Scientist: A glutamate sits in a loop of our target, the DUF6950 domain-containing protein from Leclercia, within reach of both chains of an antibody Fv.

The target sequence is MRNNIIKIHNIAQECISTEFLLGQNDCNILVLKIIDQLCGTAYTDLAMGKYKTIKAGQKLFTKHELGSLADICKKHGVQVDQPVFGDIMVNGIHGSVVLDGKYIALNADSTGFNLAVLPWLHDWTFYRITPDAGTAGGE

The starting Fv is VH: DVQLQESGPSLVKPSQTLSLTCSVTGDSITRVQNSWIRKFPGNRLEYMGYVAFYGSVSYNPSLKSRISITRDTSKNQYYLDLNSVTTEDTATYYCANGISSYWGQGTLVTVSA VL: DIVLTQSPATLSVTPGNSVSLSCRASQSVNRNLHWYQQKSHESPRLLIKFASTLHSGIPSRFSGSGSGTDFTLSINSVETEDFGMYFCQQSNSKHKTFGGGTKLEIK

The two are predicted to dock like this:
Amino acid sequence: MRNNIIKIHNIAQECISTEFLLGQNDCNILVLKIIDQLCGTAYTDLAMGKYKTIKAGQKLFTKHELGSLADICKKHGVQVDQPVFGDIMVNGIHGSVVLDGKYIALNADSTGFNLAVLPWLHDWTFYRITPDAGTAGGE
Amino acid sequence: DVQLQESGPSLVKPSQTLSLTCSVTGDSITRVQNSWIRKFPGNRLEYMGYVAFYGSVSYNPSLKSRISITRDTSKNQYYLDLNSVTTEDTATYYCANGISSYWGQGTLVTVSA
Amino acid sequence: DIVLTQSPATLSVTPGNSVSLSCRASQSVNRNLHWYQQKSHESPRLLIKFASTLHSGIPSRFSGSGSGTDFTLSINSVETEDFGMYFCQQSNSKHKTFGGGTKLEIK
């Protein structure tokens, strides 16, 4: 749990410090890194560096039976009404992670990411990821 | 190893259209934003506009009526068209990608009769 | 337009000394502020991105700080290859703007 908090912060810091680059530093890669960290999966191995267009990314996700970001989140977690740190948030093809009252938002010119105040808009759905092979029940 | 290269005429007559090509090697132009920037005599830089990774454009408001930026993803090229040029459009024109992380070498375009 | 004011316009320095260059924005640009170096007859080179992140391949003697409206580029122990023009640029809006530049010169 505490190690995952530090790792999520590190993933977020890397994202906001790196230029947008489709297939390397985009909202898909951000979400997949978080899921891999929480669940011990290897989705980034399937996706990182493997697509250069939005269409190619969608085809790649279909090829590997990943579906949408929402589908991956439903496979590894549950929808929640009250987001907390580390929850994944989805709006169509857009994805991000909940931090301490903030989230990672694409810049207005789409060249990078910033921390923004967490929106309370209906258009976002929040998912709490449950570990599957790692720290589940470490309680 | 992203490399950008501007090409086009070095001399354009007033009222004509300035047309430039940026050829990109080393990565696809669909992965990042691609932009045009110019440097006037006297070391002033002006951001002219960009085409986003998903294909939409944004232009400097002062140029909006005269500027067009397009791309051809199959050639990995993007283009600047600047209409109705005047001598005040004389500048070195650069293409750049990302947050302007990589720049072409620049091409001087002179507008004169 | 977001106006970026760079100061001083010219900065004379003896190699080995350290300097700081200022960029002030007319309104908050968050951390969307980038620094470029341009030497004579060369294209601009990105030094610092997102206010404080050193771009790949740039020497560690360069650093950036600030957020919002006030930003600083620092060069620790200036080397002879560092002389030239320095520009800041904001990408907080779709209408991106540059500062007027600071000339770093020997002496």
């Amino acid at each position: 749990m505490r190690n995952n908090i530090i790792k999520i912060h590190n993933i977020a810091q890397e994202c906001i410090s790196t230029e947008f680059l489709l297939g390397q530093n985009d909202c898909n890669i951000l979400v997949l890194k978080i899921i891999d960290q929480l669940c011990g999966t290897a989705y980034t191995d399937l996706a990182m560096g493997k697509y250069k267009t939005i269409k190619a990314g969608q085809k790649l996700f279909t090829k590997h039976e990943l579906g949408s970001l929402a589908d991956i989140c439903k496979k590894h977690g549950v929808q929640v009404d009250q987001p907390v740190f580390g929850d994944i948030m989805v709006n169509g093809i857009h994805g991000s992670v909940v931090l301490d009252g903030k989230y990672i938002a694409l810049n207005a010119d789409s060249t990078g990411f910033n921390l923004a105040v967490l929106p309370w808009l209906h258009d976002w759905t929040f998912y709490r990821i449950t570990p599957d092979a790692g720290t589940a029940g470490g309680e | 190893d992203v490399q950008l290269q501007e090409s086009g005429p070095s001399l354009v007559k007033p009222s004509q259209t300035l047309s430039l090509t940026c050829s990109v090697t080393g990565d696809s132009i669909t992965r990042v934003q691609n932009s045009w920037i110019r440097k006037f005599p006297g070391n002033r830089l002006e951001y002219m506009g960009y085409v986003a990774f998903y294909g939409s454009v944004s232009y400097n408001p002062s140029l909006k009526s005269r500027i067009s930026i397009t791309r051809d993803t199959s050639k990995n090229q993007y283009y600047l068209d600047l209409n109705s040029v005047t001598t005040e459009d004389t500048a070195t024109y650069y293409c750049a990608n990302g947050i302007s992380s990589y720049w072409g070498q620049g091409t001087l375009v002179t507008v004169s009769a | 337009d977001i106006v970026l004011t760079q100061s001083p316009a010219t900065l004379s320095v003896t190699p080995g000394n350290s300097v700081s260059l200022s960029c002030r924005a007319s309104q908050s640009v968050n951390r969307n502020l980038h620094w470029y170096q341009q030497k004579s007859h060369e294209s601009p080179r990105l030094l610092i991105k997102f206010a404080s992140t050193l771009h790949s391949g740039i020497p560690s003697r360069f650093s950036g700080s600030g957020s919002g409206t006030d930003f600083t580029l620092s060069i620790n122990s200036v080397e002879t290859e560092d002389f030239g023009m320095y520009f800041c640029q904001q990408s907080n809006s779709k209408h991106k703007t540059f500062g007027g530049g600071t000339k770093l010169e020997i002496k």

Colleague: That glutamate is E19, numbering sequentially along each chain rather than by an antibody scheme. The target site also includes L21 and L22 in the same loop, K52, and a loop around D109. Every structure and outcome here comes from prediction, with no binding measured. Each variant is compared with the baseline, the best design up to that point.

Scientist: Heavy Y50 in CDR-H2 rests against target D109. What does Y50S do?

Colleague: It is predicted to strengthen binding, and it joins the baseline. The serine makes no lasting contact with the target, and light K96 stops packing against D109 while keeping their salt bridge. These losses don't explain the gain.

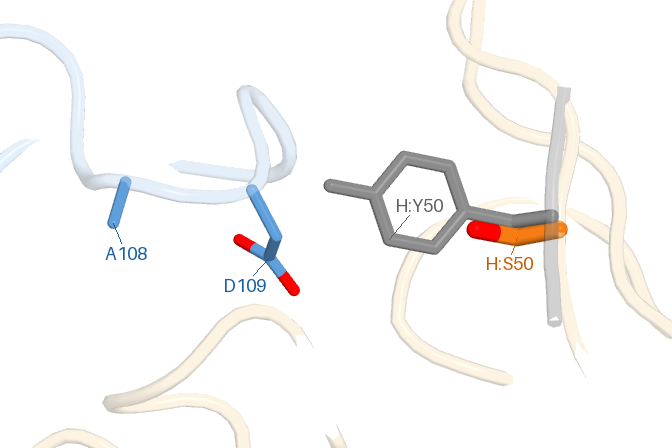
Heavy Y50S near target A108 and D109, with the old side chain gray, the new one orange and target residues blue. These views use one predicted model apiece and draw its polar contacts as dashes; the text goes by what most predictions agree on, which may be fewer bonds.

Scientist: Light F50 in CDR-L2 lies across target S17, T18, E19 and G112. What about F50V?

Colleague: The predicted effect is strongly negative, so phenylalanine stays. No reliable binding arrangement emerges. Valine is hydrophobic too, but probably too small to cover the same surface.

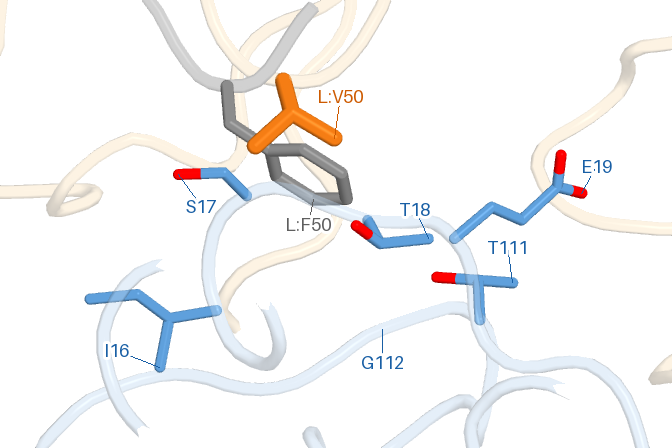
Light F50V near target S17, T18, E19 and G112.

Scientist: And light F50D, putting a charge on that same patch?

Colleague: That is predicted to weaken binding greatly and is dropped. Again the Fv's placement is uncertain. Aspartate removes the ring and would bring a negative charge near target E19, both plausible penalties.

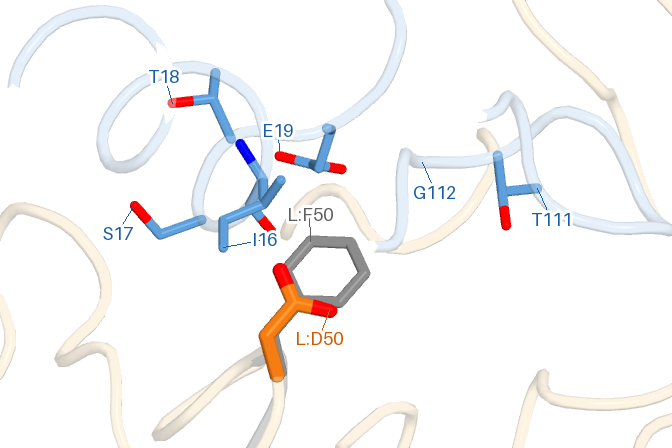
Light F50D, laid onto the baseline's pose, near target S17, T18, E19 and G112.

Scientist: Heavy V32 in CDR-H1 touches target L21. How does V32R fare?

Colleague: The predicted effect is large and positive, and the edit is carried forward. Arginine keeps the L21 contact and reaches target E19, forming a salt bridge. Heavy Q33 gains a hydrogen bond to target D109, while light K94 leaves target A108. Arginine likely suits this spot because its hydrocarbon stem can lie along the leucine while its charged tip meets the glutamate.

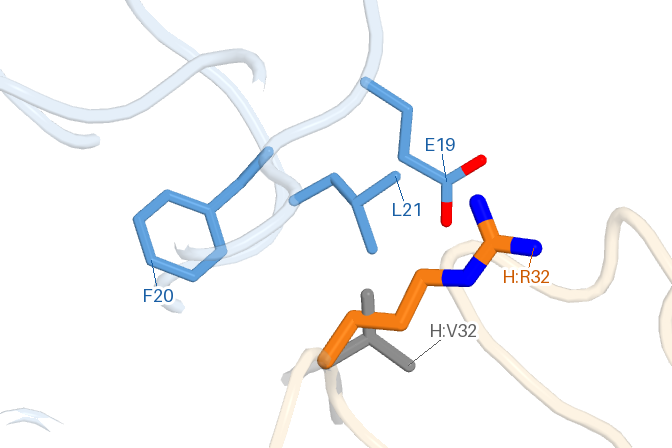
Heavy V32R near target E19, F20 and L21.

Scientist: Heavy D27 in CDR-H1 pairs with target K52 in the starting design, but now only grazes target L21. What happens with D27F?

Colleague: It is predicted to weaken binding, so aspartate remains. The ring finds no stable partner, although heavy R32 gains a hydrogen bond to the backbone of target F20. Losing a negative charge near K52 may matter, but the contacts don't settle it.

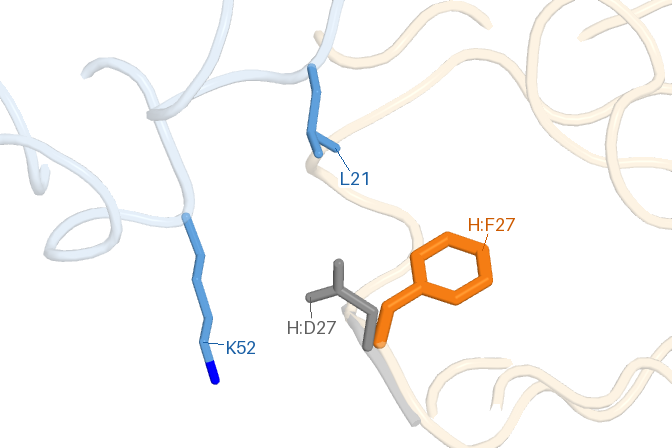
Heavy D27F near target L21 and K52.

Scientist: Light K96 in CDR-L3 forms a salt bridge with target D109. And K96Y?

Colleague: A large negative effect is predicted, and lysine is kept. Tyrosine packs against D109 and hydrogen-bonds to it, and light T53 and K94 gain contacts. However, the charge pair is gone, and heavy S28 and T30 lose their hold on target K52 and T53. A neutral hydrogen bond seems a poor substitute for this salt bridge.

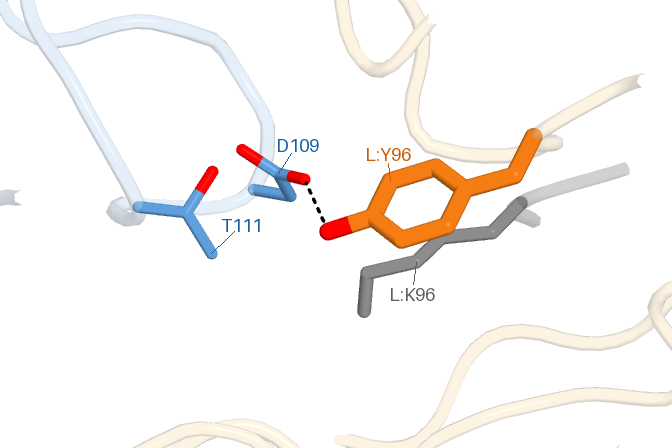
Light K96Y near target D109 and T111.

Scientist: Heavy N34 in CDR-H1 has no consistent target contact, while heavy F53 in CDR-H2 meets target F20, L22, I54 and S110. What about N34Y with F53Y?

Colleague: Together they are predicted to strengthen binding, and both enter the baseline. Heavy Y34 still lacks a target partner, and heavy Y53 keeps the hydrophobic contacts but loses S110. In CDR-H3, heavy N97 takes over from S101 in hydrogen-bonding to target E19, and heavy I99 leaves target T111. A small loop adjustment may help, but neither edit can be credited alone.

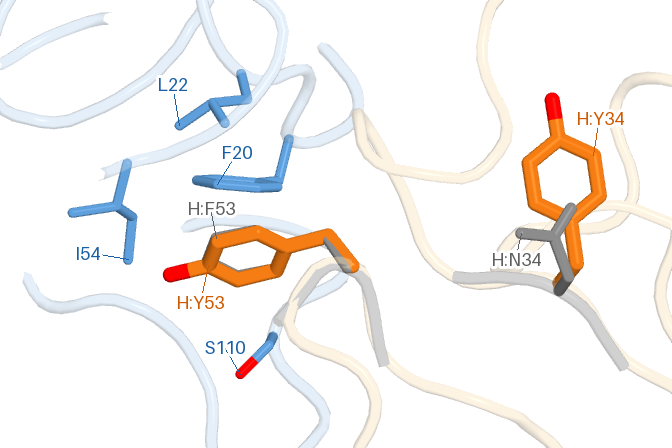
Heavy N34Y and F53Y, with target F20, L22, I54 and S110.

Scientist: Light S93 in CDR-L3 just brushes target D109. Does S93D matter?

Colleague: Predicted binding is essentially unchanged, and the baseline stands. The aspartate is equally peripheral, perhaps too far from D109 for much repulsion.

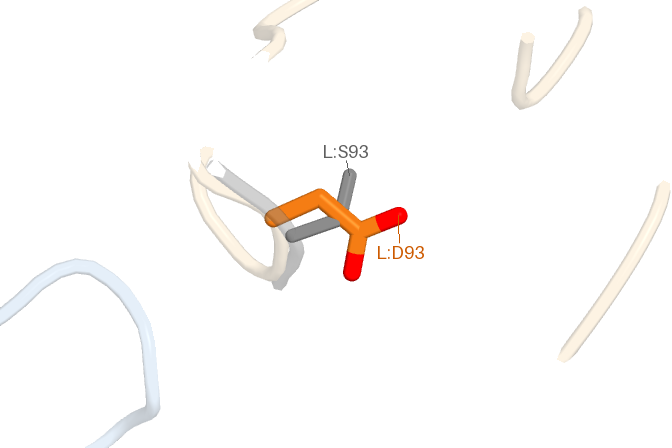
Light S93D, with no target residue close enough to be drawn.

Scientist: Heavy R31 in CDR-H1 lies against target L21, L22 and K52, hydrogen-bonding to the L22 backbone, including through its own backbone. What does R31Y do?

Colleague: It is predicted to weaken binding sharply, so arginine stays. Tyrosine touches the same residues, but the backbone-to-backbone bond disappears. Heavy S28 loses its contact with target K52, heavy T30 its bond to that residue's backbone, and heavy N97 its bond to target E19. The rigid ring probably shifts CDR-H1 out of its close fit.

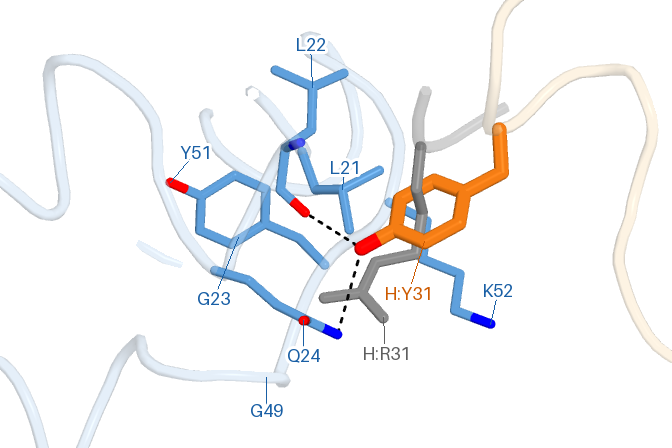
Heavy R31Y near target L21, L22, G23, Q24 and K52.

Scientist: Heavy R32 contacts target L21 and pairs with target E19. How about R32K?

Colleague: The predicted effect is neutral, and arginine is retained. Lysine preserves the salt bridge and the L21 contact, while heavy S101 and the backbone of heavy I99 replace heavy N97 in bonding to E19. Either long, positive side chain appears to serve.

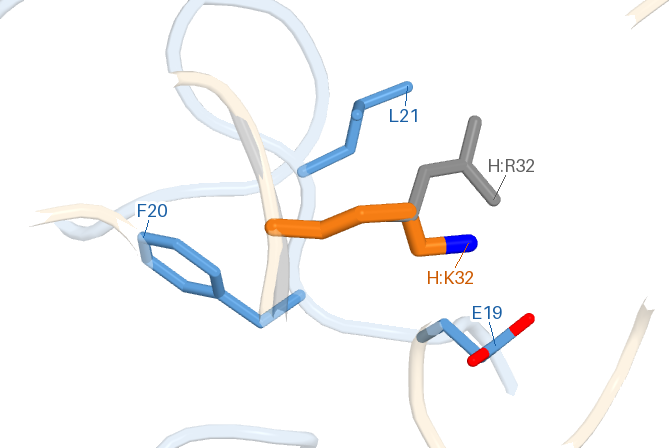
Heavy R32K near target E19, F20 and L21.

Scientist: Light K94 in CDR-L3 skims target A108 and D109. And K94R?

Colleague: No real change in binding is predicted, so lysine stays. Arginine makes the same glancing contacts, suggesting that this position sits at the margin.

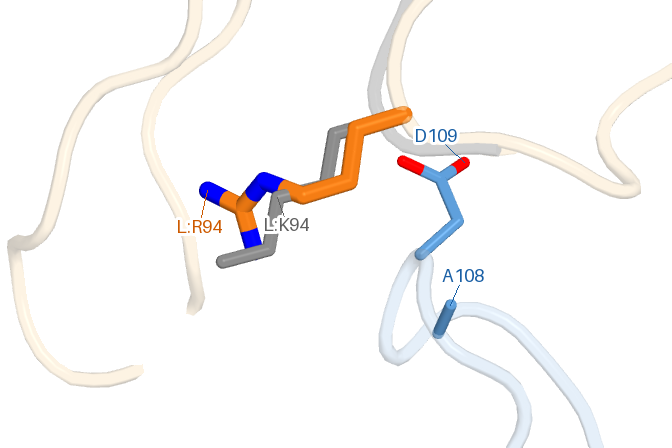
Light K94R near target A108 and D109.

Scientist: Light T53 in CDR-L2 leans on target S17. What comes of T53V?

Colleague: Predicted binding holds level, and the edit is not adopted. Valine has a similar shape and keeps the contact, so the threonine hydroxyl looks dispensable.

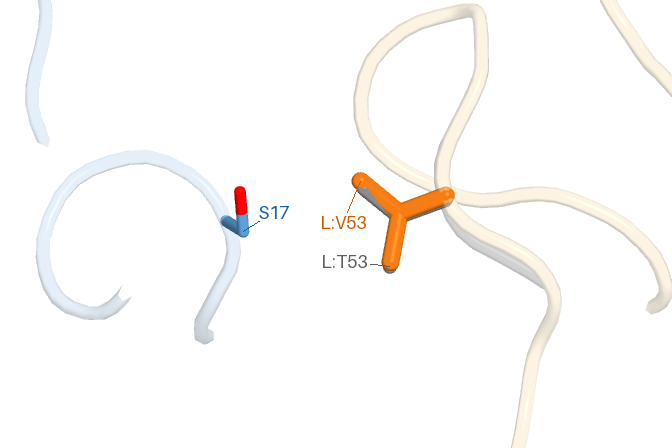
Light T53V beside target S17.

Scientist: Heavy R32 engages target E19 and L21, and heavy S101 in CDR-H3 only grazes E19. What about R32F with S101N?

Colleague: The pair is predicted to weaken binding severely and is discarded. The model cannot place the Fv with confidence. Swapping the salt bridge for a bulky ring is a likely cause, but the asparagine's share is unknown.

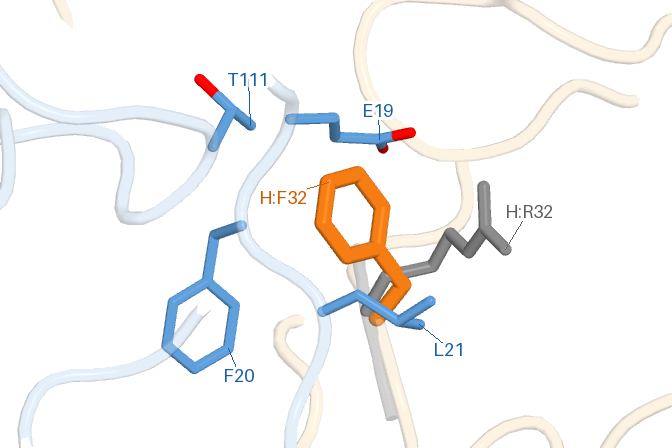
Heavy R32F, laid onto the baseline's pose, near target E19, F20, L21 and T111.

Scientist: Heavy S28 in CDR-H1 touches target K52, and light F50 covers target S17, T18, E19 and G112. How does heavy S28D with light F50D do?

Colleague: The predicted effect is heavily negative, and neither edit is kept. No dependable arrangement is found. Light F50D alone does this on an earlier baseline, so we learn little about heavy S28D.

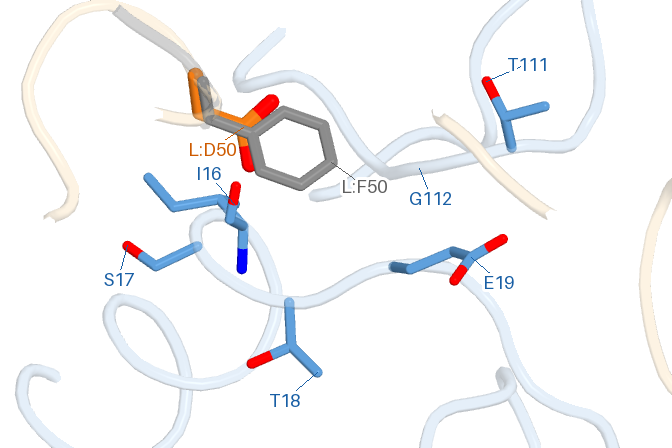
Light F50D, laid onto the baseline's pose, near target S17, T18, E19 and G112.

Scientist: With the ring still on that patch, what does light F50I give?

Colleague: It is predicted to weaken binding, so phenylalanine remains. Isoleucine holds target S17 and T18 but misses E19 and G112. Heavy R32 loses its salt bridge and heavy S28 its contact with target K52, while heavy I99 and S101 replace N97 in bonding to E19. Alongside valine and aspartate, this suggests the patch needs a broad hydrophobic face, which may also help position E19.

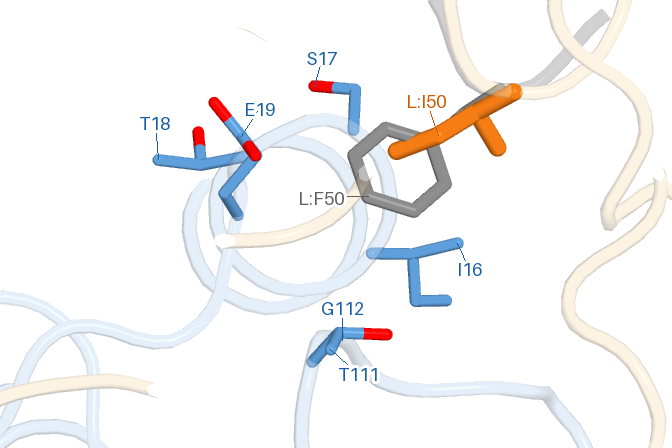
Light F50I near target S17, T18, E19 and G112.

Scientist: Light S91 in CDR-L3 lightly touches target N107, D109 and T111. What about S91A?

Colleague: The predicted effect is negligible, leaving the baseline as it is. Alanine still brushes N107 and D109, so the hydroxyl seems to contribute little.

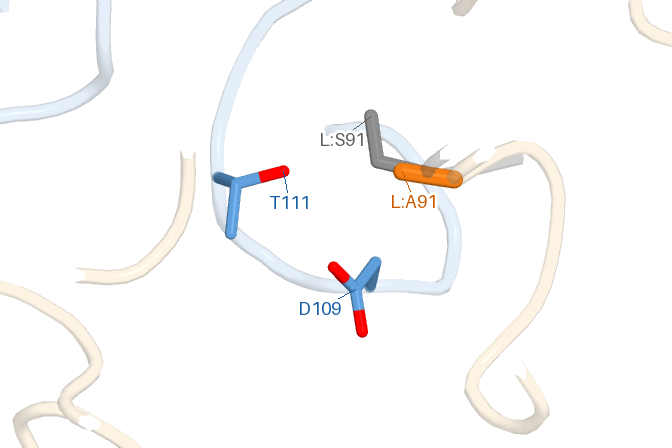
Light S91A near target D109 and T111.

Scientist: And light S91L, in place of those same faint contacts?

Colleague: Binding is predicted to stay about the same, and serine is kept. Leucine settles against target T111 and the backbone of heavy G98 bonds to target E19, but light N32 loses its hydrogen bond to target N107. The gains and the loss may cancel.

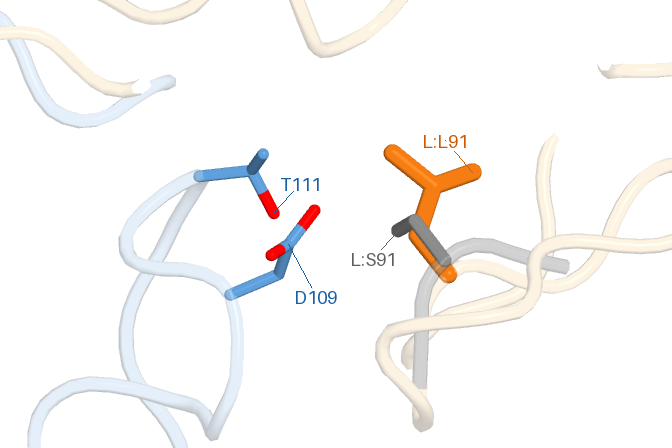
Light S91L near target D109 and T111.

Scientist: Which design comes out best overall?

Colleague: The one carrying heavy V32R, N34Y, Y50S and F53Y, with the light chain unchanged. It is predicted to bind much more strongly than the start, and its interface is modelled with confidence.

Its sequence is VH: DVQLQESGPSLVKPSQTLSLTCSVTGDSITRRQYSWIRKFPGNRLEYMGSVAYYGSVSYNPSLKSRISITRDTSKNQYYLDLNSVTTEDTATYYCANGISSYWGQGTLVTVSA VL: DIVLTQSPATLSVTPGNSVSLSCRASQSVNRNLHWYQQKSHESPRLLIKFASTLHSGIPSRFSGSGSGTDFTLSINSVETEDFGMYFCQQSNSKHKTFGGGTKLEIK

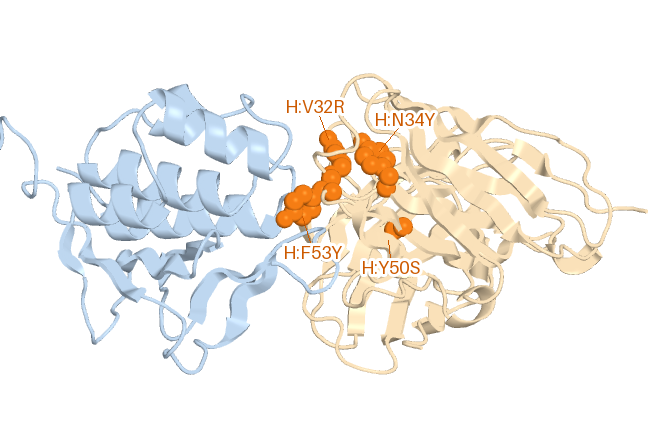
The final complex, with the target pale blue, the binder pale orange and side chains that differ from the start as orange spheres.

Scientist: So what does this target want from a binder?

Colleague: The predictions favor engaging target E19 from both chains. Heavy position 32 needs a long, positive side chain, arginine or lysine, that pairs with E19 while touching L21. Light position 50 needs the broad ring of phenylalanine over target S17, T18, E19 and G112.

They also favor lysine at light 96 to pair with target D109, and arginine at heavy 31 against the backbone of target L22, with heavy S28 and T30 beside target K52. An aromatic ring at heavy 53 covers target F20, L22 and I54, and serine is preferred to tyrosine at heavy 50. Light 53, 91, 93 and 94 tolerate the edits tried without a predicted gain.

The things to avoid are smaller or acidic side chains at light 50, and aromatic replacements at heavy 27, heavy 31, light 96 and probably heavy 32.